Redesigning a nanobody against ribosomal protein eL18

The target is eL18, a protein of the large ribosomal subunit, from an unclassified Candidatus Micrarchaeota archaeon. The sequence used may cover just one domain.

Target sequence: MVKKGPENIQTRKLAANLEATGRKNKSGLWERVASILNKPSRSRCEVNLDRLDKITKEGDTAVVAGKILGNGALTHKLTIAYWKASASALEKIKASGSKAMTLAEMAEKNPKGSKTILVK

The site combines a helical stretch near the target's N terminus, around Q10 and L14, with a loop from W83 to S86 and the helix after it, which bears A87, L90, E91 and K94. K67 and the region from A100 to E105 complete it. The binder is a nanobody of 114 residues, with binding loops CDR1, CDR2 and CDR3.

Starting design: QVQLVESGGGLVQAGGSLRLSCAASGSLFDLLNFGWYRQAPGKQRELVAAIDTDGGTNYADSVKGRFTLSRDNAKNTVYLQMNSLKPEDTAVYYCNVMTSRDYWGQGTQVTVSS

Structure prediction before any mutation:
Amino acid sequence: MVKKGPENIQTRKLAANLEATGRKNKSGLWERVASILNKPSRSRCEVNLDRLDKITKEGDTAVVAGKILGNGALTHKLTIAYWKASASALEKIKASGSKAMTLAEMAEKNPKGSKTILVK
Amino acid sequence: QVQLVESGGGLVQAGGSLRLSCAASGSLFDLLNFGWYRQAPGKQRELVAAIDTDGGTNYADSVKGRFTLSRDNAKNTVYLQMNSLKPEDTAVYYCNVMTSRDYWGQGTQVTVSS
């Protein structure tokens, strides 16, 4: 019997790490992100830059519990953490002057998950 | 943390081929996007090719059709196949993870003679 969970062992390791961070720091954000990553991959969002731009403002920190896709553009600077991103999306994020990092990197720098917008 | 080592550079005649390798150590290789960058003397470093976690690639116009980027997740390695090399491709080539980190290794020198 196959347990529910992520298809990729490295995604499982990431989710476990984020869950531990959330529990240690009493962060609902990281526990919620870990929960999303523990679901099958098709349950995770796929977000284009147009949508990301529409729901954010200059200087926001966005935590994307899914994959960022490259359609559209960012019109303001963001700090973005993500599970996965297409090559074109990352290129556009960097070209806009925004900062991109992995979820693991963000959790290390912001273990409480403060002042973030969860994109699911 | 991931550590990256570039290799495979060298001296080659115009029209020739080289294959660069980027060996990664550390965890989470499958979840990382990688880019190959190059820097010629007196020029800014430029992105020449990028590969995402699903194998999707993007190339600079100057190298489209000549360079092919691939990844081997079993070996934690990214490859840049460079064909039809031109003297203009002469540079130090670097691989890096496509995040906001500002760490660069030594790179690997590619020299294309006419």

Residues are numbered sequentially along each chain, not by an antibody scheme. All structures and binding outcomes here come from computation, and none has been measured. Each step makes one edit to the incumbent, the best binder so far, and is compared with it.

The first step is D52E. The binder's D52, in CDR2, lies against the target's S86 and A87 and hydrogen bonds to the backbone of A87. The predicted effect of D52E on binding is strongly negative. The variant has no reliable pose, so its contacts are unknown. Glutamate keeps the charge but is one carbon longer, and probably overshoots the backbone group that aspartate reaches.

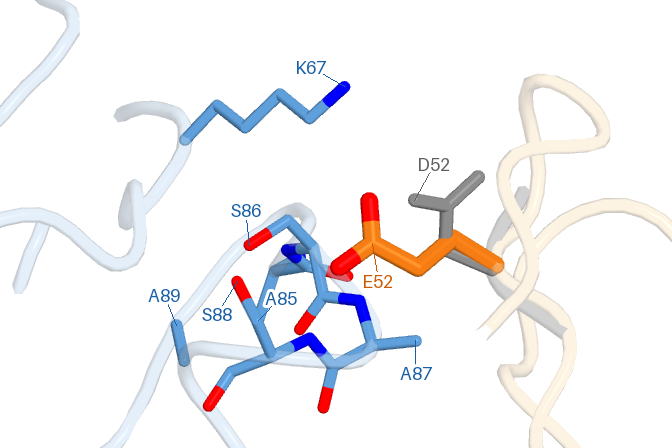
D52E laid onto the earlier pose near target K67 and A85 to A89, with the old side chain gray, the new one orange and target residues blue. Throughout, dashed lines are the polar contacts of just the one model drawn; the text follows the consensus of the predictions, so the two can differ.

Next, D52N replaces the same aspartate, with its bond to the target's A87, by an amide. With D52N in place, predicted binding falls sharply, and again no dependable pose emerges. Asparagine has the length without the charge, and glutamate the charge without the length, so the position seems to need both.

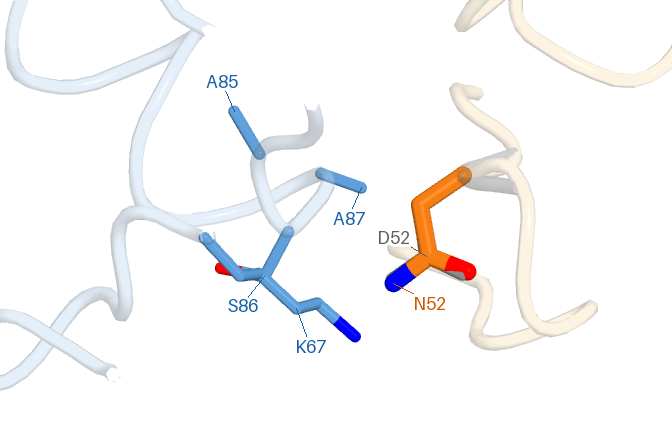
D52N laid onto the earlier pose near target K67, A85, S86 and A87.

L28N alters a CDR1 leucine that rests on the target's Q10 and bonds to it through the backbone. What L28N does, in the model, is reduce binding. The variant cannot be placed with confidence, but a shorter, polar side chain plausibly covers less of the target's helix.

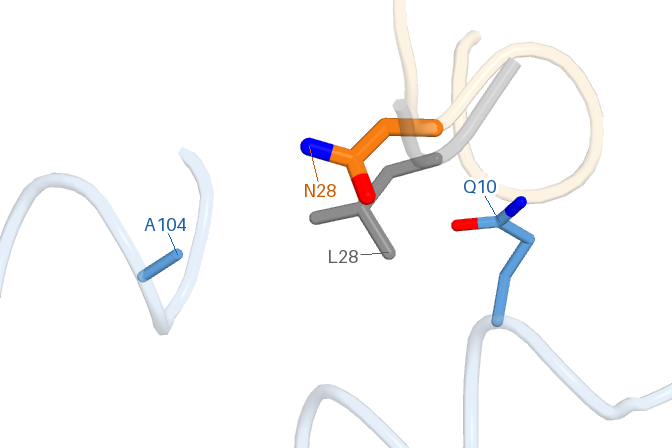
L28N with target Q10 and A104.

T53A shortens a CDR2 threonine that touches the target's K84. Variant T53A, modelled against the target, shows a large gain in affinity and becomes the incumbent. Alanine still touches K84, while in CDR3 the binder's S100 trades a side-chain hydrogen bond to the backbone of target A100 for one to target E105. These contacts hardly explain so large a gain. Removing threonine's branch may let CDR2 settle more comfortably.

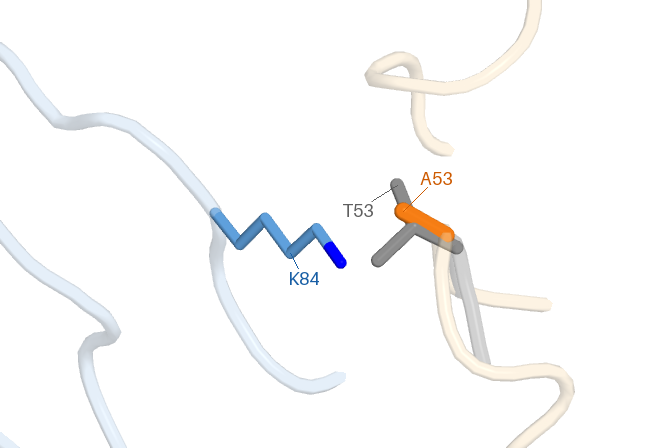
T53A with target K84.

T99N edits CDR3, where T99 leans on the target's E105 and makes a backbone hydrogen bond to its K94. Judged against the incumbent, the T99N variant's predicted hold is looser. The backbone bond survives but the contact with E105 goes, which suggests that threonine's compact, branched shape fits there better.

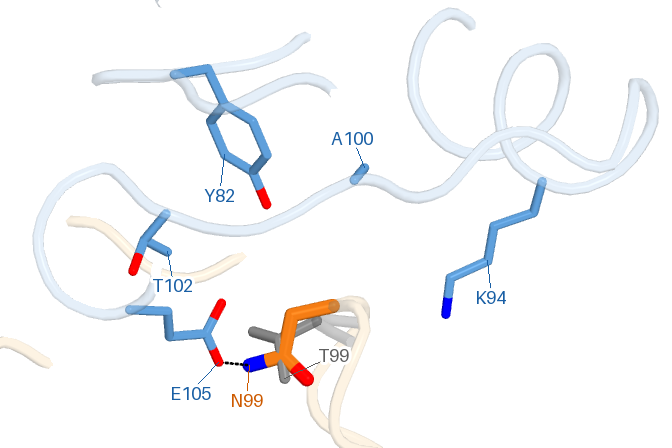
T99N with target Y82, K94, A100, T102 and E105.

A53V adds two methyl groups to the alanine beside the target's K84. The computed effect on binding is heavily negative, and no trustworthy pose is found. Valine has nearly the shape of the original threonine, which supports the inference that a branch near the backbone crowds this spot.

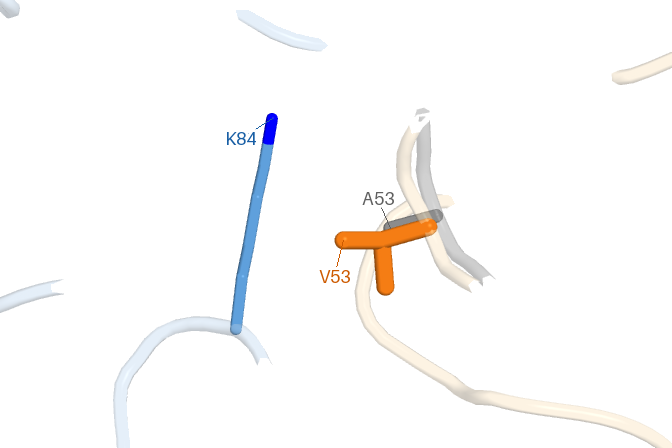
A53V laid onto the earlier pose beside target K84.

N58L replaces a CDR2 asparagine that hydrogen bonds to the target's E91. With N58L in place, predicted binding rises, and the edit is carried forward. Leucine lies against E91 instead, and the binder's T99 loses its backbone bond to target K94. A glutamate has a nonpolar stem, and covering it may be worth more than an exposed hydrogen bond that water can replace.

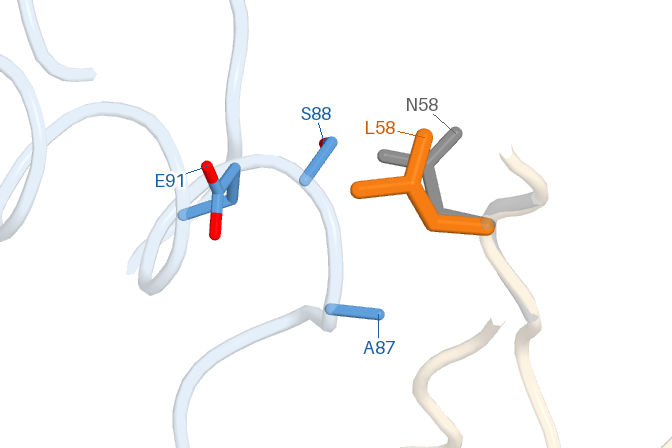
N58L with target A87, S88 and E91.

D52N is now tried on an incumbent carrying A53 and L58, where D52 still meets the target's S86 and A87. What it does, by prediction, is greatly reduce binding, again without a credible pose. The neighbouring edits have apparently not eased the need for aspartate, whose charge should make it a stronger acceptor for a backbone NH.

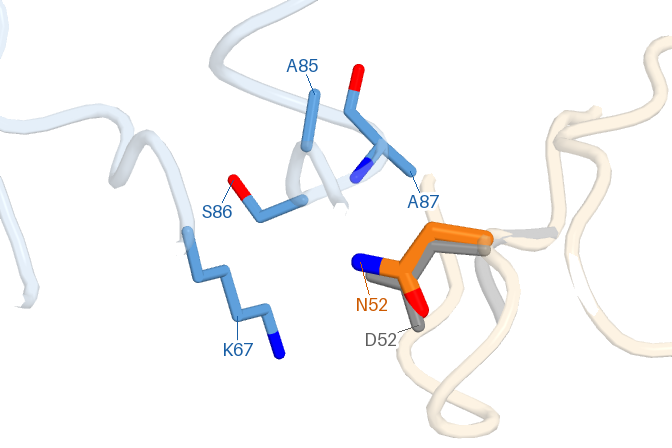
D52N laid onto the incumbent's pose near target K67 and A85 to A87.

L28R puts a long, positive side chain in place of the leucine, which now touches the target's Q10 and L14. Variant L28R shows a loss in predicted affinity. Arginine contacts target A104 instead. The binder's F29 and D30 lose their backbone bonds to Q10, and its L31 loses touch with L14. L28 thus seems to help seat the surrounding loop.

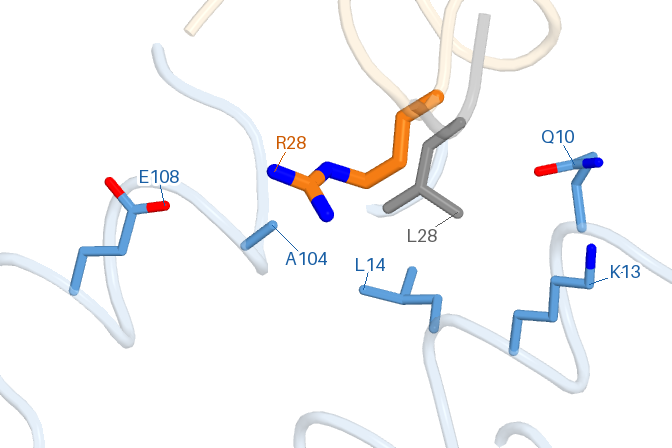
L28R with target Q10, K13, L14, A104 and E108.

D54N neutralizes a CDR2 aspartate that forms salt bridges with the target's K67 and K84. Against the incumbent, this variant's modelled hold is weaker. Asparagine retains only a hydrogen bond to K67. Since the size barely changes, the likely cost is the loss of negative charge beside the lysines.

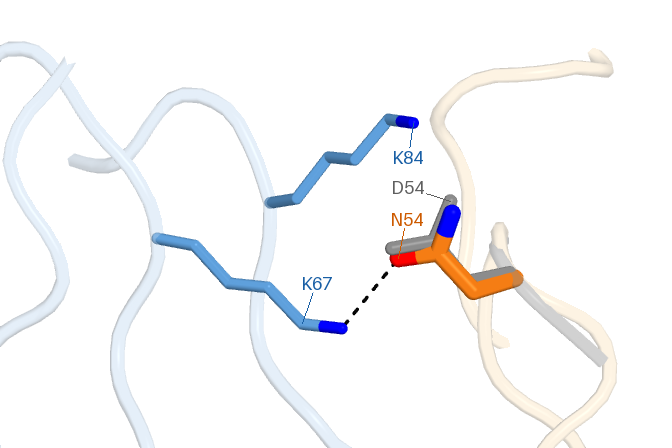
D54N with target K67 and K84.

A53W exchanges the alanine touching the target's K84 for the largest side chain. The predicted effect on binding is strongly negative. Tryptophan spreads over target K67, K84 and A85, but the binder's D54 loses its salt bridges to the lysines. The added surface probably comes at the price of displacing a more valuable interaction.

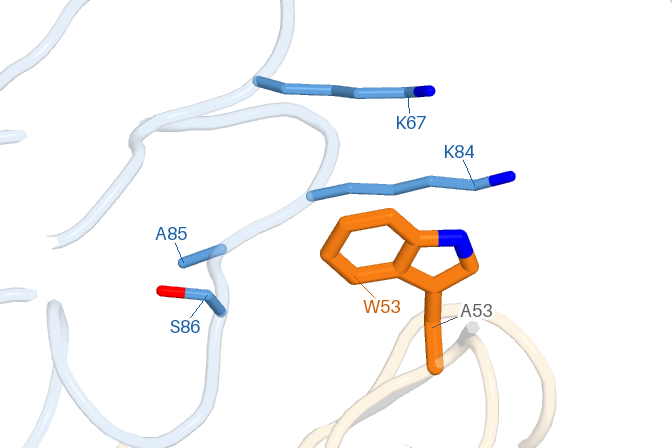
A53W with target K67, K84, A85 and S86.

M98Q changes a CDR3 methionine that rests on the target's L90. With M98Q in place, computed binding rises, and this variant becomes the incumbent. Glutamine keeps the contact with L90 and adds a hydrogen bond to target E91. A stem of similar length with a polar tip plausibly suits a spot where nonpolar and acidic residues adjoin.

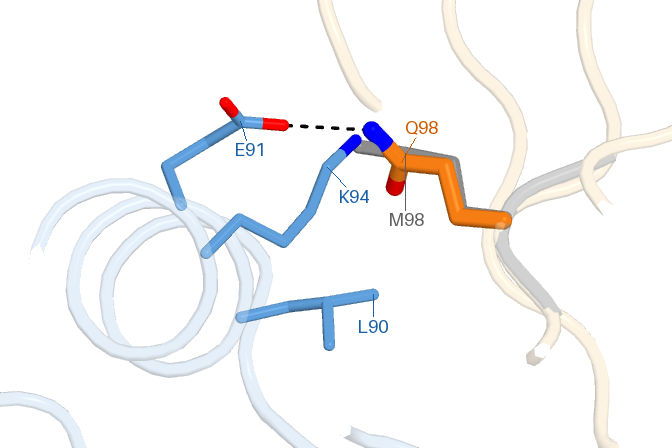
M98Q with target L90, E91 and K94.

F29L removes the ring from a CDR1 residue that meets the target through a backbone hydrogen bond to Q10. What F29L does, in the model, is leave binding about as it was, and the incumbent keeps F29. Leucine makes the same bond, as might be expected when the side chain takes no direct part.

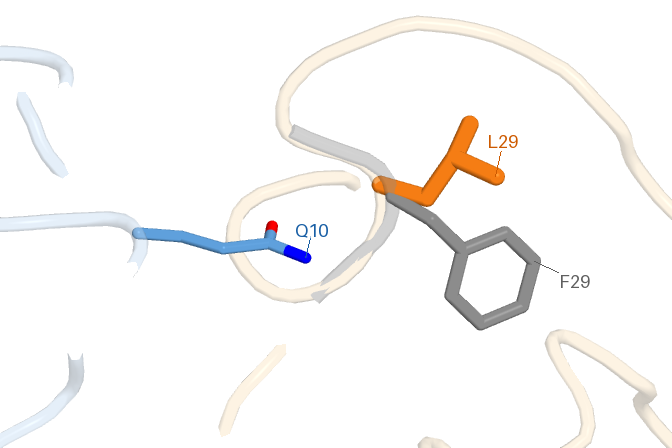
F29L with target Q10.

L31Y enlarges a CDR1 leucine nestled among the target's E7, Q10, L14 and W83. Variant L31Y comes out with a loss in modelled affinity. Tyrosine keeps Q10 and W83, reaches target K84 and hydrogen bonds to target T11, but gives up E7 and L14. The binder's L28 also comes off Q10. The new polar bonds apparently do not repay the disturbed fit.

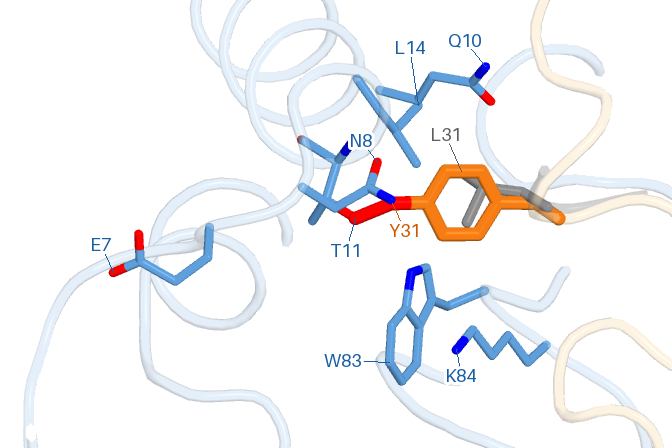
L31Y with target E7, Q10, T11, L14, W83 and K84.

L31A cuts the same leucine, in its niche by the target's L14 and W83, down to a methyl group. Judged against the incumbent, the variant's predicted hold is far looser. Alanine makes no consistent contact, and the binder's L28 again leaves target Q10. Taken with tyrosine, this points to a niche that needs filling by a medium-sized hydrophobic group.

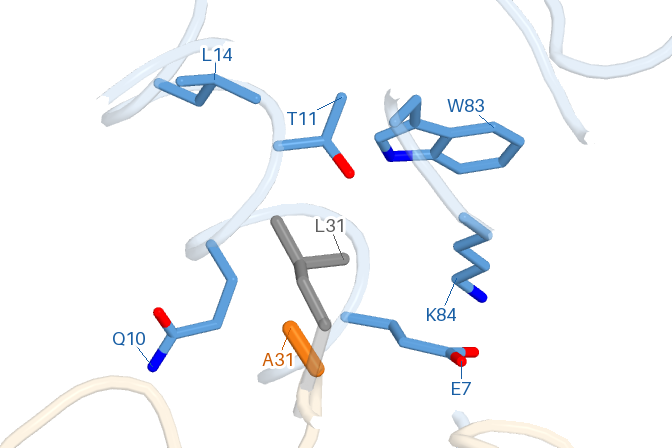
L31A with target E7, Q10, T11, L14, W83 and K84.

N33K edits a CDR1 asparagine that hydrogen bonds to the backbone of the target's A85 and touches its L90. The computed effect on binding is severely negative, with no reliable pose. Lysine is probably too long to make that bond, and it would bring a charge close to nonpolar L90.

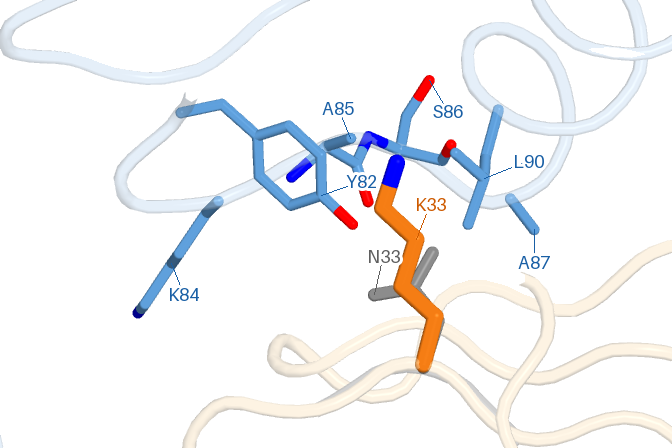
N33K laid onto the earlier pose near target Y82, K84 to A87 and L90.

L28I swaps the leucine lying on the target's Q10 and L14 for its isomer. With L28I in place, predicted binding falls. Isoleucine only grazes Q10, and the binder's L31 loses contact with L14. As asparagine and arginine also fall short, the position appears to favor leucine's particular shape as well as its hydrophobicity.

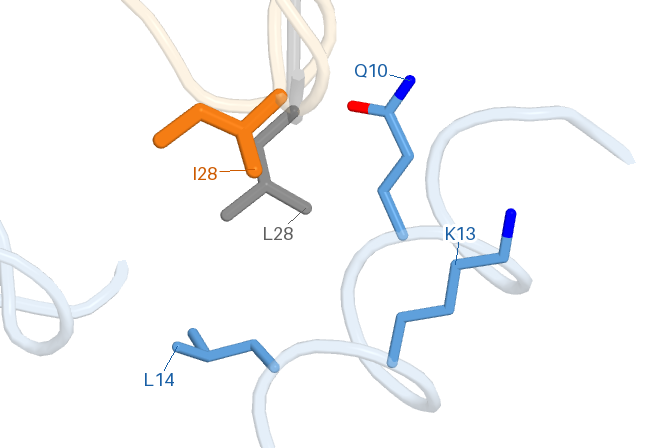
L28I with target Q10, K13 and L14.

L58K introduces a positive charge where leucine now covers the target's A87 and E91. What L58K does, according to the model, is reduce binding. Lysine touches E91 without forming a salt bridge and leaves A87, although the binder's S100 gains a backbone bond to target A100. Leucine outdoes both asparagine and lysine here, so nonpolar coverage seems to be what counts.

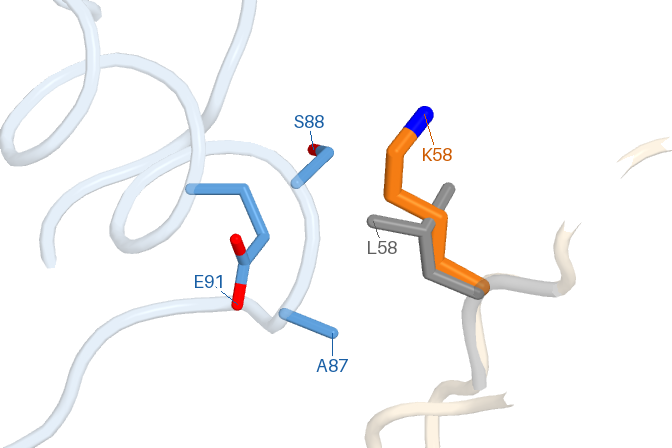
L58K with target A87, S88 and E91.

T57L changes a CDR2 threonine that only brushes the target's A87. Variant T57L shows a loss in predicted affinity. Leucine is just as remote, and the binder's framework residue Y37 gains a hydrogen bond to target E91. The contacts do not explain the loss, though threonine may better support the local backbone shape.

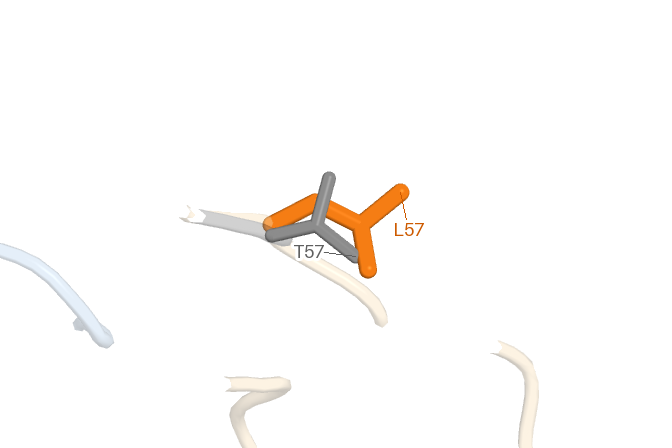
T57L, with no target residue near enough to be drawn.

The best design overall carries T53A, N58L and M98Q. It is predicted to bind far better than the starting design, and its modelled interface is a confident one.

Final design: QVQLVESGGGLVQAGGSLRLSCAASGSLFDLLNFGWYRQAPGKQRELVAAIDADGGTLYADSVKGRFTLSRDNAKNTVYLQMNSLKPEDTAVYYCNVQTSRDYWGQGTQVTVSS

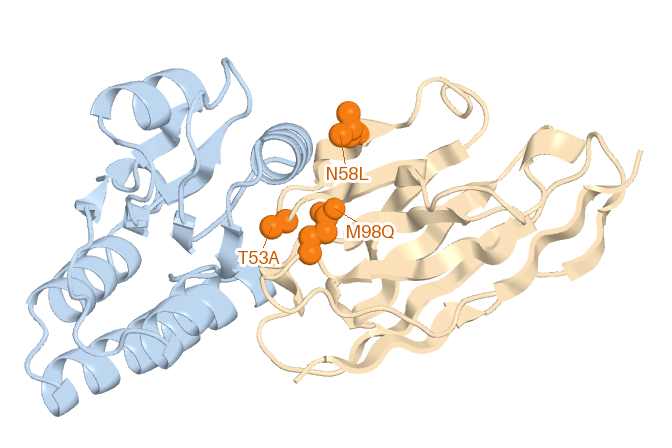
The whole final complex, with the target pale blue, the binder pale orange and the side chains that differ from the start as orange spheres.

On the target's N-terminal helix, the predictions favor leucine at binder positions 28 and 31, covering target Q10 and L14 and, from 31, reaching W83. Smaller, larger or differently branched replacements fare worse. The binder's F29 and D30 add backbone bonds to Q10, and position 29 tolerates leucine.

Around the target's loop from W83 to S86, the predictions favor short side chains. The binder's N33 and D52 bond to the backbone of target A85 and A87, and D54 pairs with target K67 and K84. Between the aspartates, alanine does best at 53. The changes to avoid are lysine at 33, extra length at 52, loss of charge at 52 or 54, and branching or bulk at 53.

Along the following helix, the predictions favor a nonpolar leucine at binder position 58 over target A87 and E91, and a glutamine at 98 that both touches L90 and bonds to E91. Threonine is preferred to asparagine at 99, beside target E105, and to leucine at 57. Across the site, a close fit that preserves neighbouring contacts is predicted to serve better than added bulk or a charge placed merely near its opposite.